# Fitting an antibody to a copper-binding protein

How can an antibody bind a surface that mixes charged side chains, greasy patches and exposed strand backbone? Each group that loses its water needs a suitable partner in return. Such a site lies on the target here, a copper-binding protein from Burkholderiales, or possibly one domain of it.

Target sequence: MTEDLAEGEIRRIDASTGRVTIRHGVIKSLDMPPMTMVFHAAEPGLLSGLKVGDKVRFAAEQQQGKFIVTRIVSMP

Starting antibody Fv: VH: EVQLVESGGGLVQPGGSLRLSCAASGFTISSYPIHWVRQAPGKGLEWVAEFLPDDDVAYYADSVKGRFTISADTSKNTAYLQMNSLRAEDTAVYYCAREFSFELGGIIMYALDYWGQGTLVTVSS VL: DIQMTQSPSSLSASVGDRVTITCRASQSISGNLAWYQQKPGKAPKLLIYSASRLQSGVPSRFSGSRSGTDFTLTISSLQPEDFATYYCQQSAADPWTFGQGTKVEIK

A model of the two together, with the target as the first chain:
Amino acid sequence: MTEDLAEGEIRRIDASTGRVTIRHGVIKSLDMPPMTMVFHAAEPGLLSGLKVGDKVRFAAEQQQGKFIVTRIVSMP
Amino acid sequence: EVQLVESGGGLVQPGGSLRLSCAASGFTISSYPIHWVRQAPGKGLEWVAEFLPDDDVAYYADSVKGRFTISADTSKNTAYLQMNSLRAEDTAVYYCAREFSFELGGIIMYALDYWGQGTLVTVSS
Amino acid sequence: DIQMTQSPSSLSASVGDRVTITCRASQSISGNLAWYQQKPGKAPKLLIYSASRLQSGVPSRFSGSRSGTDFTLTISSLQPEDFATYYCQQSAADPWTFGQGTKVEIK
Repeated sequence: MTEDLAEGEIRRIDASTGRVTIRHGVIKSLDMPPMTMVFHAAEPGLLSGLKVGDKVRFAAEQQQGKFIVTRIVSMP
Repeated sequence: EVQLVESGGGLVQPGGSLRLSCAASGFTISSYPIHWVRQAPGKGLEWVAEFLPDDDVAYYADSVKGRFTISADTSKNTAYLQMNSLRAEDTAVYYCAREFSFELGGIIMYALDYWGQGTLVTVSS
Repeated sequence: DIQMTQSPSSLSASVGDRVTITCRASQSISGNLAWYQQKPGKAPKLLIYSASRLQSGVPSRFSGSRSGTDFTLTISSLQPEDFATYYCQQSAADPWTFGQGTKVEIK
């Protein structure tokens, strides 16, 4: 079953640390309201091709006190 | 000393155009998003637009989307608000303001820490 | 949009009074709230960010607090220079929104 994806907009990408800042809507899986958060990419290359201003759909989890993006795609 | 100075306001007819400037000093605008906030006479504050100069990315309130364009010239340390198809309800003092951000526990907190003095735009026949 | 409902819309108080202004968000914004002071004919000035953090140069008689979606600005001992209109503002979601303002008049 496809997981519900959150929606957001890329505010910053820090490729050297694998971090992405997303101004996002509700994240149901984390019971989170709209806000802007810093996420860590789950694996190298996940953020490839993304840029500031991109609208995205993404999956996120919380691991060891960090917020992790496990899947992220641009919305045309 | 951080300072923002707006200019370019004035009287304009409905349907007309006007370009506002926001000259920054004491910081480089490429390092901070710049916002425009307006205040109609005797009314409260209304957010208008946000601009990320380093990325050339802008966001607009629905009430101005398609009519207003925000931009910057980083070599002049100046942001601009191009206002087209002006309406009577656009009459306001227009402020530019600097965005301050702060990360706390993975969450980004925001505020507008420095504001210009404002420039009055009057849209009237 | 997130609505910010501010109360009261105006108040009159004496120098030395404790003044509280309330701002309620229509949904959770966590701590993404700022308070601004605006004196007549002047630009707004940041007082409080992140719900409770005092901006540099702001007198310690100003404080902010949060309980859920209810936010409070407190002036512990009102001074003559505190005559102004106060606005809350959320930055959790686009578009950023302000409360309607609270005008504080000094008797």

Numbering runs sequentially along each chain. All structures and binding changes here come from computation, and none is measured at the bench.

In the starting model, heavy-chain CDR-H2 meets target Glu9, Arg11, Arg23, Val52 and Gly53. CDR-H3 pairs its backbone with target Thr36 and Val38, while the light chain reaches target Arg23, Pro33 and Pro34. Each trial edits the best design so far, called the reference, and only an improvement replaces it.

1. With tryptophan in place of heavy-chain Ile107, this binder is predicted to grip the target worse. The isoleucine, in CDR-H3, rests against target Met35 and Met37. The variant cannot be placed reliably, so it is only an inference that the indole ring is too bulky here. Ile107 stays.

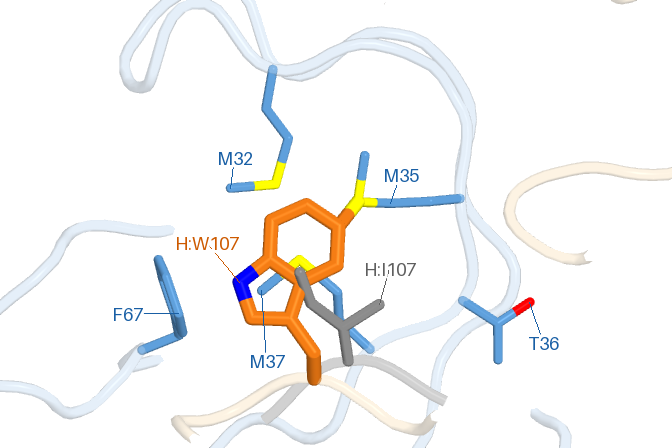
Tryptophan in place of heavy-chain Ile107 near target Met35 and Met37, with the old side chain gray, the new one orange and target residues blue. Here and below, any dashes link polar atoms that lie close in one sampled model; only those that persist from model to model count as bonds in the text.

2. Owing to arginine in place of heavy-chain Tyr59 and glutamine in place of heavy-chain Tyr110, the modelled complex strengthens. In CDR-H2, Tyr59 lies against target Glu9, whereas Arg59 leans on target Arg23, close to the like charges of that residue and target Arg11. In CDR-H3, position 110 trades packing against target Thr36 for a hydrogen bond to target Arg23. This trial cannot divide the credit, and both edits enter the reference.

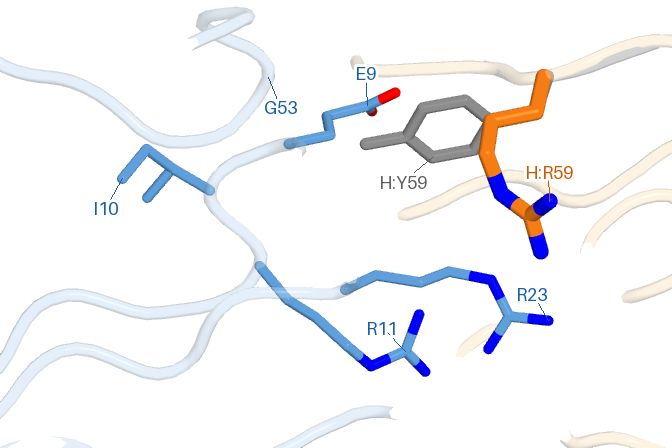
Arginine in place of heavy-chain Tyr59, with target Glu9, Arg11 and Arg23.

3. Note on aspartate in place of heavy-chain Ser31 and lysine in place of heavy-chain Asp54: predicted binding goes up. These positions, in CDR-H1 and CDR-H2, make no lasting contact with the target before or after, so the contacts do not explain the gain. Both edits are carried forward.

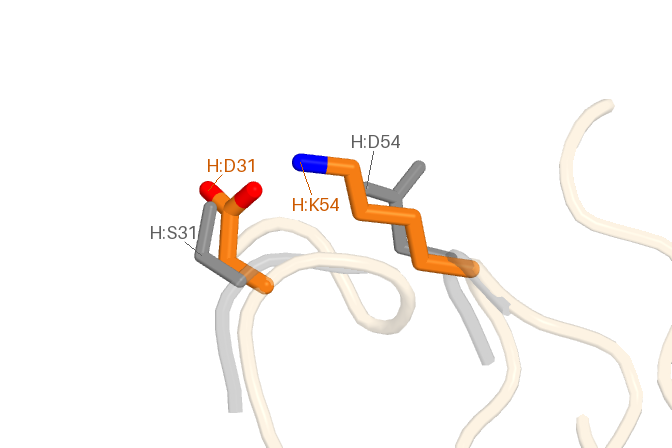
Aspartate in place of heavy-chain Ser31 and lysine in place of heavy-chain Asp54, with no target residue near enough to draw.

4. The computed affinity of the variant with methionine in place of heavy-chain Asp55 and tryptophan in place of heavy-chain Gln110 comes out far behind the reference. Asp55, in CDR-H2, sits against target Val52, and Gln110 now only grazes target Arg11, Arg23 and Thr36. Larger, greasier side chains may fit poorly, but the variant has no dependable model to show which is responsible. Neither is kept.

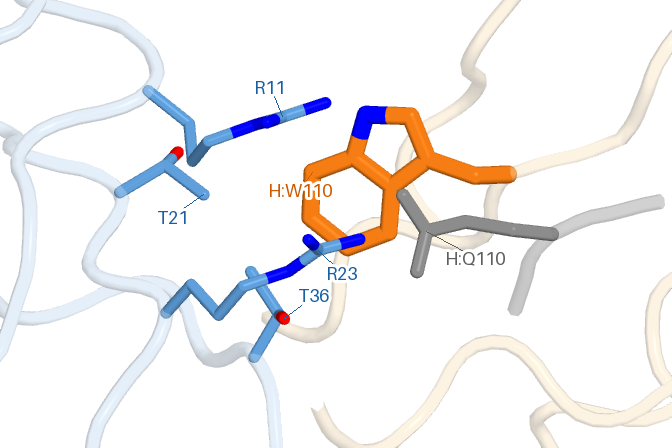
Tryptophan in place of heavy-chain Gln110, with target Arg11, Arg23 and Thr36.

5. Think of tyrosine in place of heavy-chain Arg59 as a downgrade to predicted binding. This reversal restores packing against target Glu9 and removes a positive charge from beside target Arg11 and Arg23, which might seem helpful. Yet the single edit shows that arginine is preferred, perhaps because the acidic Glu9 is also nearby. Arg59 stays.

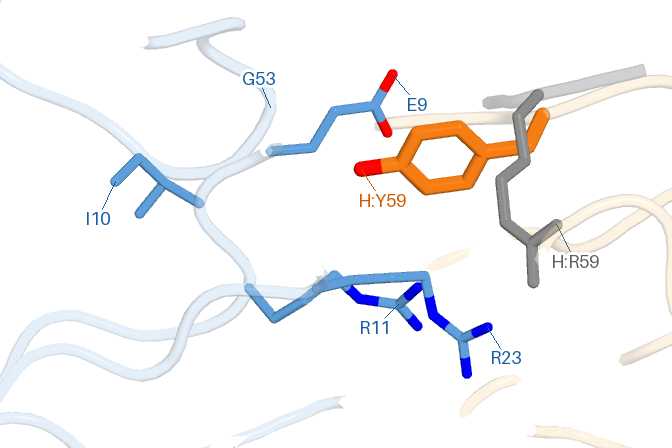
Tyrosine in place of heavy-chain Arg59, with target Glu9, Arg11 and Arg23.

6. With glutamine in place of heavy-chain Pro33 and methionine in place of heavy-chain Asp55, this binder is expected to grip the target far worse. In the reference, the CDR-H1 proline brushes target Arg11 and the aspartate meets target Val52; the variant's placement is uncertain. Met55 has now accompanied two large losses, though never as the sole edit. The reference stands.

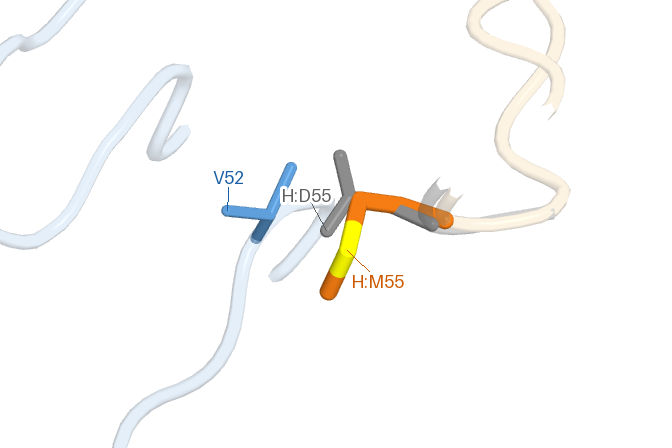
Methionine in place of heavy-chain Asp55, with target Val52.

7. Owing to aspartate in place of heavy-chain Pro33 and serine in place of heavy-chain Asp55, the modelled complex weakens. Asp33 gains a salt bridge to target Arg11, and Ser55 still touches target Val52, so the contacts leave the loss unexplained. One possibility, consistent with trial 6, is that the rigid proline helps shape its loop. Both edits are dropped.

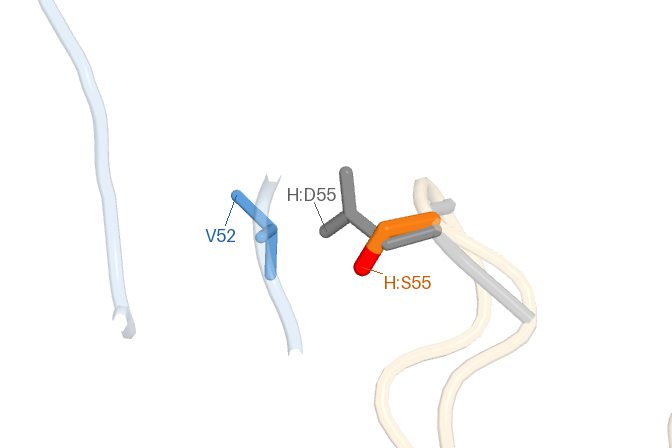
Serine in place of heavy-chain Asp55, with target Val52.

8. Note on asparagine in place of heavy-chain Ile108 and tyrosine in place of light-chain Gln27: predicted binding goes down. Asn108 keeps the backbone hydrogen bond and packing with target Thr36, but both it and heavy-chain Glu103 lose touch with target Val38. In CDR-L1, Tyr27 lies against target Val26 and Pro34, where glutamine only skims the proline. Lost nonpolar cover over Val38 may outweigh that gain. Neither edit is kept.

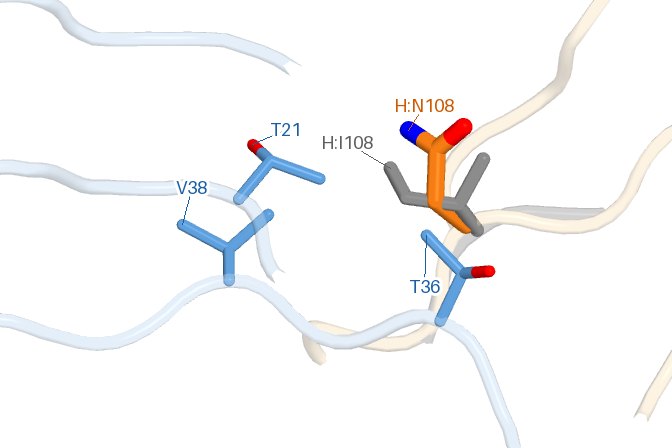
Asparagine in place of heavy-chain Ile108, with target Thr36 and Val38.

9. The computed affinity of the variant with threonine in place of light-chain Ser91 comes out about even with the reference. Neither side chain at this CDR-L3 position holds a steady contact with the target, so the extra methyl group seems to matter little. Ser91 remains.

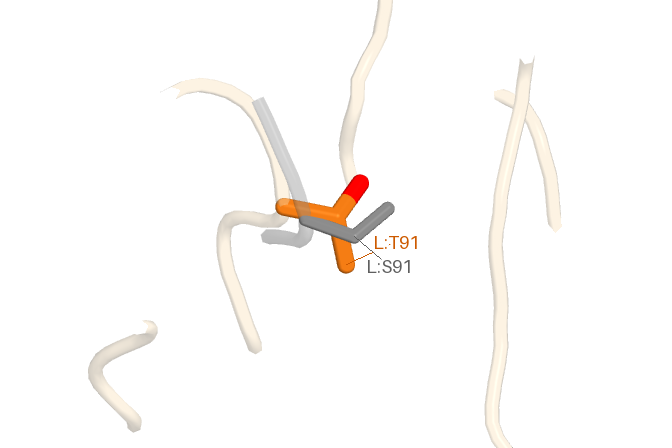
Threonine in place of light-chain Ser91, with no target residue near enough to draw.

10. Think of serine in place of heavy-chain Glu50 and valine in place of heavy-chain Ile108 as a large downgrade to predicted binding. Glu50, in CDR-H2, forms salt bridges with target Arg11 and Arg23, which the short, neutral serine cannot replace. Val108 holds target Thr36 but misses Val38, and light-chain Ala93 leaves target Pro34. The lost charge pairing is a likely cause, though it is not isolated. The reference stands.

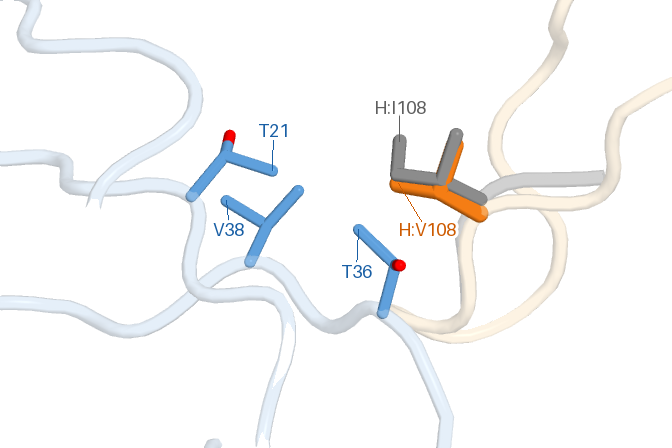
Valine in place of heavy-chain Ile108, with target Thr36 and Val38.

11. With asparagine in place of light-chain Asp94, this binder is predicted to grip the target better. The CDR-L3 aspartate forms a salt bridge with target Arg23 but also sits near the negative target Glu9. The neutral amide gives up the bridge and keeps the packing against Arg23. Heavy-chain Arg59 moves clear of target Arg11 and hydrogen-bonds to the backbone of target Gly53. These gains apparently outweigh the costs, which include heavy-chain Glu50 nearing Glu9 and light-chain Ala93 leaving target Pro34. Asn94 joins the reference.

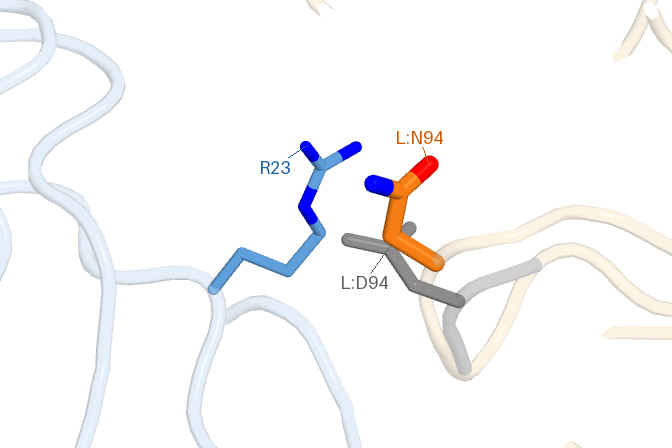
Asparagine in place of light-chain Asp94, with target Arg23.

12. Owing to threonine in place of heavy-chain Arg59 and glycine in place of heavy-chain Glu103, the modelled complex weakens. Arg59 by now pairs with target Glu9 as well as bonding to Gly53, whereas threonine scarcely reaches the target. Glycine in CDR-H3 forfeits a salt bridge to target Arg19 and packing against target Val38. New contacts elsewhere, including a bridge from heavy-chain Glu99 to target Arg11, seem not to compensate. Both edits are dropped.

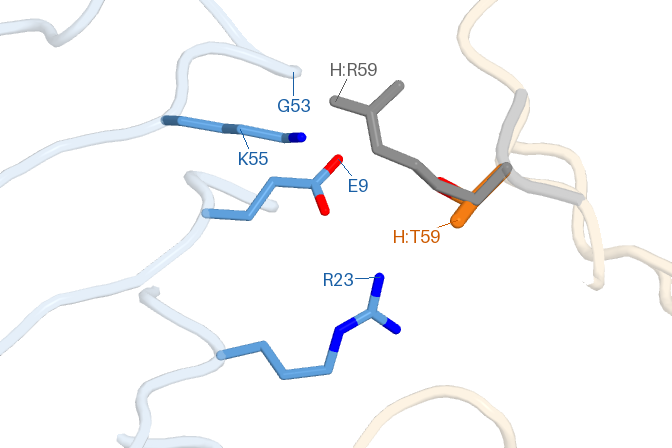
Threonine in place of heavy-chain Arg59, with target Glu9, Arg23 and Gly53.

13. Note on glutamate in place of heavy-chain Gly106 and tyrosine in place of light-chain Asn32: predicted binding stays roughly put. Glu106 keeps the CDR-H3 backbone bond to target Val38, adds packing there and hydrogen-bonds to target His40. In CDR-L1, Tyr32 firms up a faint contact with target Met35 and bonds to the backbone of target Thr36. However, heavy-chain Glu103 loses target Arg19 and Val38, so gains and losses may cancel. The reference is unchanged.

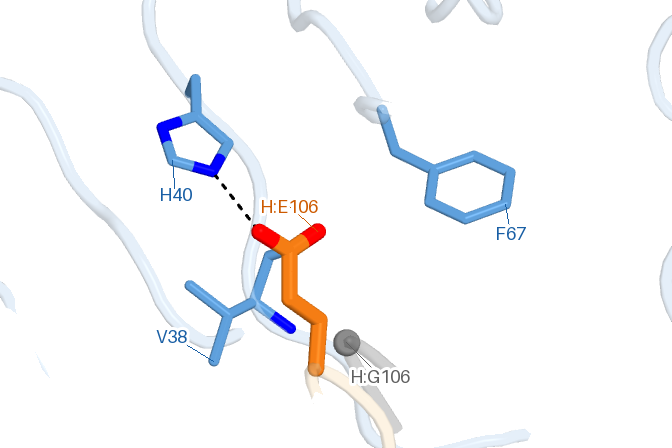
Glutamate in place of heavy-chain Gly106, with target Val38, His40 and Phe67.

14. The computed affinity of the variant with lysine in place of heavy-chain Glu103 and arginine in place of light-chain Ser28 comes out far behind the reference. Glu103 pairs with target Arg19, and Ser28, in CDR-L1, rests on target Pro33. Repulsion between lysine and Arg19 is plausible, but no trustworthy arrangement emerges, and the bulkier Arg28 may contribute. Neither edit is kept.

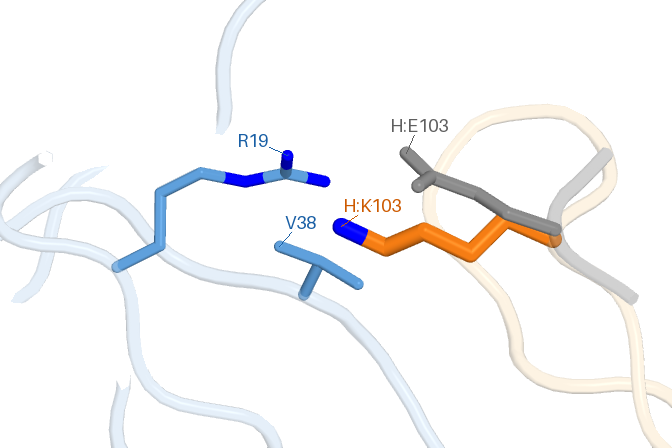
Lysine in place of heavy-chain Glu103, overlaid on the reference pose, with target Arg19 and Val38.

15. Think of valine in place of heavy-chain Gly106 and tryptophan in place of light-chain Asn32 as a large downgrade to predicted binding. Val106 keeps its backbone bond and meets target Phe67, while Trp32 covers target Met35 and Thr36. But the binder shifts: despite new contacts elsewhere, heavy-chain Glu103 loses target Arg19 and Val38, and heavy-chain Ile107 loses Met35. The added bulk probably displaces CDR-H3. The reference stands.

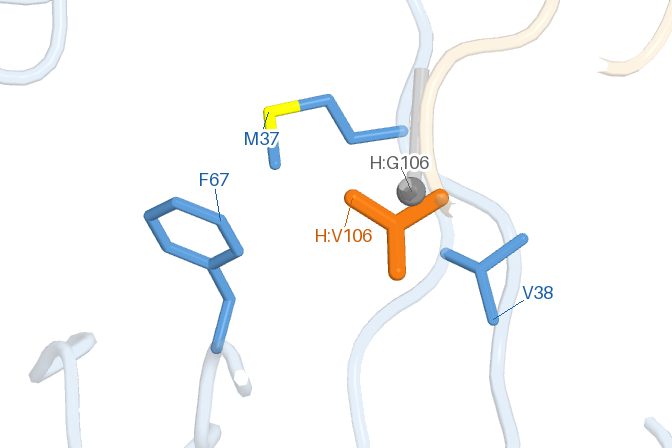
Valine in place of heavy-chain Gly106, with target Met37, Val38 and Phe67.

16. With tyrosine in place of heavy-chain Arg59 and arginine in place of heavy-chain Glu99, this binder is expected to grip the target far worse. Tyrosine cannot reproduce the salt bridge to target Glu9. Glu99, in CDR-H3, has no stable contact in the reference, but it reaches target Arg11 in some variants, so arginine there might be repelled. The variant's structure is too uncertain to confirm this, and both edits are dropped.

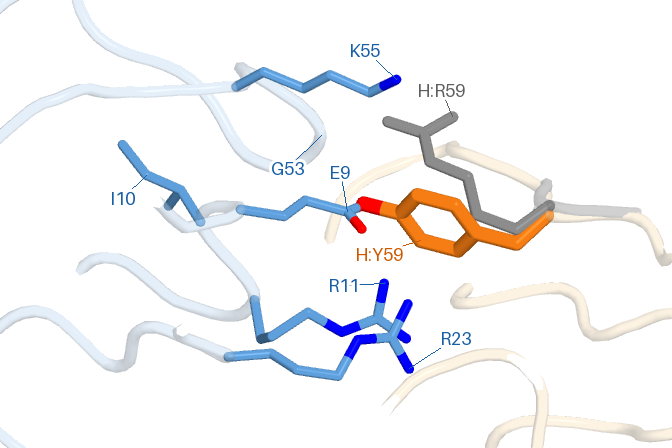
Tyrosine in place of heavy-chain Arg59, overlaid on the reference pose, with target Glu9, Arg11, Arg23 and Gly53.

The best design is the reference from trial 11, carrying heavy-chain Asp31, Lys54, Arg59 and Gln110 and light-chain Asn94. It is predicted to bind far better than the start, and its interface is modelled with confidence.

Final sequence: VH: EVQLVESGGGLVQPGGSLRLSCAASGFTISDYPIHWVRQAPGKGLEWVAEFLPKDDVARYADSVKGRFTISADTSKNTAYLQMNSLRAEDTAVYYCAREFSFELGGIIMQALDYWGQGTLVTVSS VL: DIQMTQSPSSLSASVGDRVTITCRASQSISGNLAWYQQKPGKAPKLLIYSASRLQSGVPSRFSGSRSGTDFTLTISSLQPEDFATYYCQQSAANPWTFGQGTKVEIK

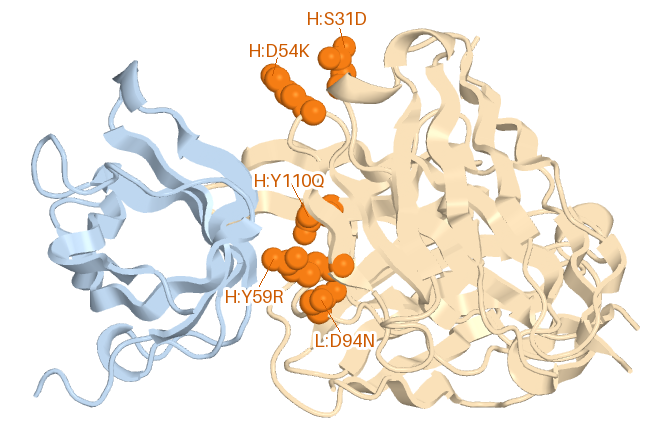
The final complex, with the target pale blue, the binder pale orange and side chains that differ from the start as orange spheres.

The predictions favor charges matched locally: heavy-chain Glu50 against target Arg11 and Arg23, heavy-chain Glu103 against target Arg19, and heavy-chain Arg59 against target Glu9. Light-chain position 94 does better with a neutral amide than an acid. Of these preferences, only those at 59 and 94 rest on single edits.

They also favor a close-fitting CDR-H3, with heavy-chain Gly106 and Ile108 pairing with the target backbone, and heavy-chain Ile107 and Ile108 covering target Met35 and Val38. Heavy-chain Pro33 and Asp55 appear worth retaining. The models discourage tryptophan at heavy-chain 107 and, from paired edits, smaller side chains at heavy-chain 108, positive charge at heavy-chain 99 or 103, and greasy bulk that wins new contacts by displacing existing ones.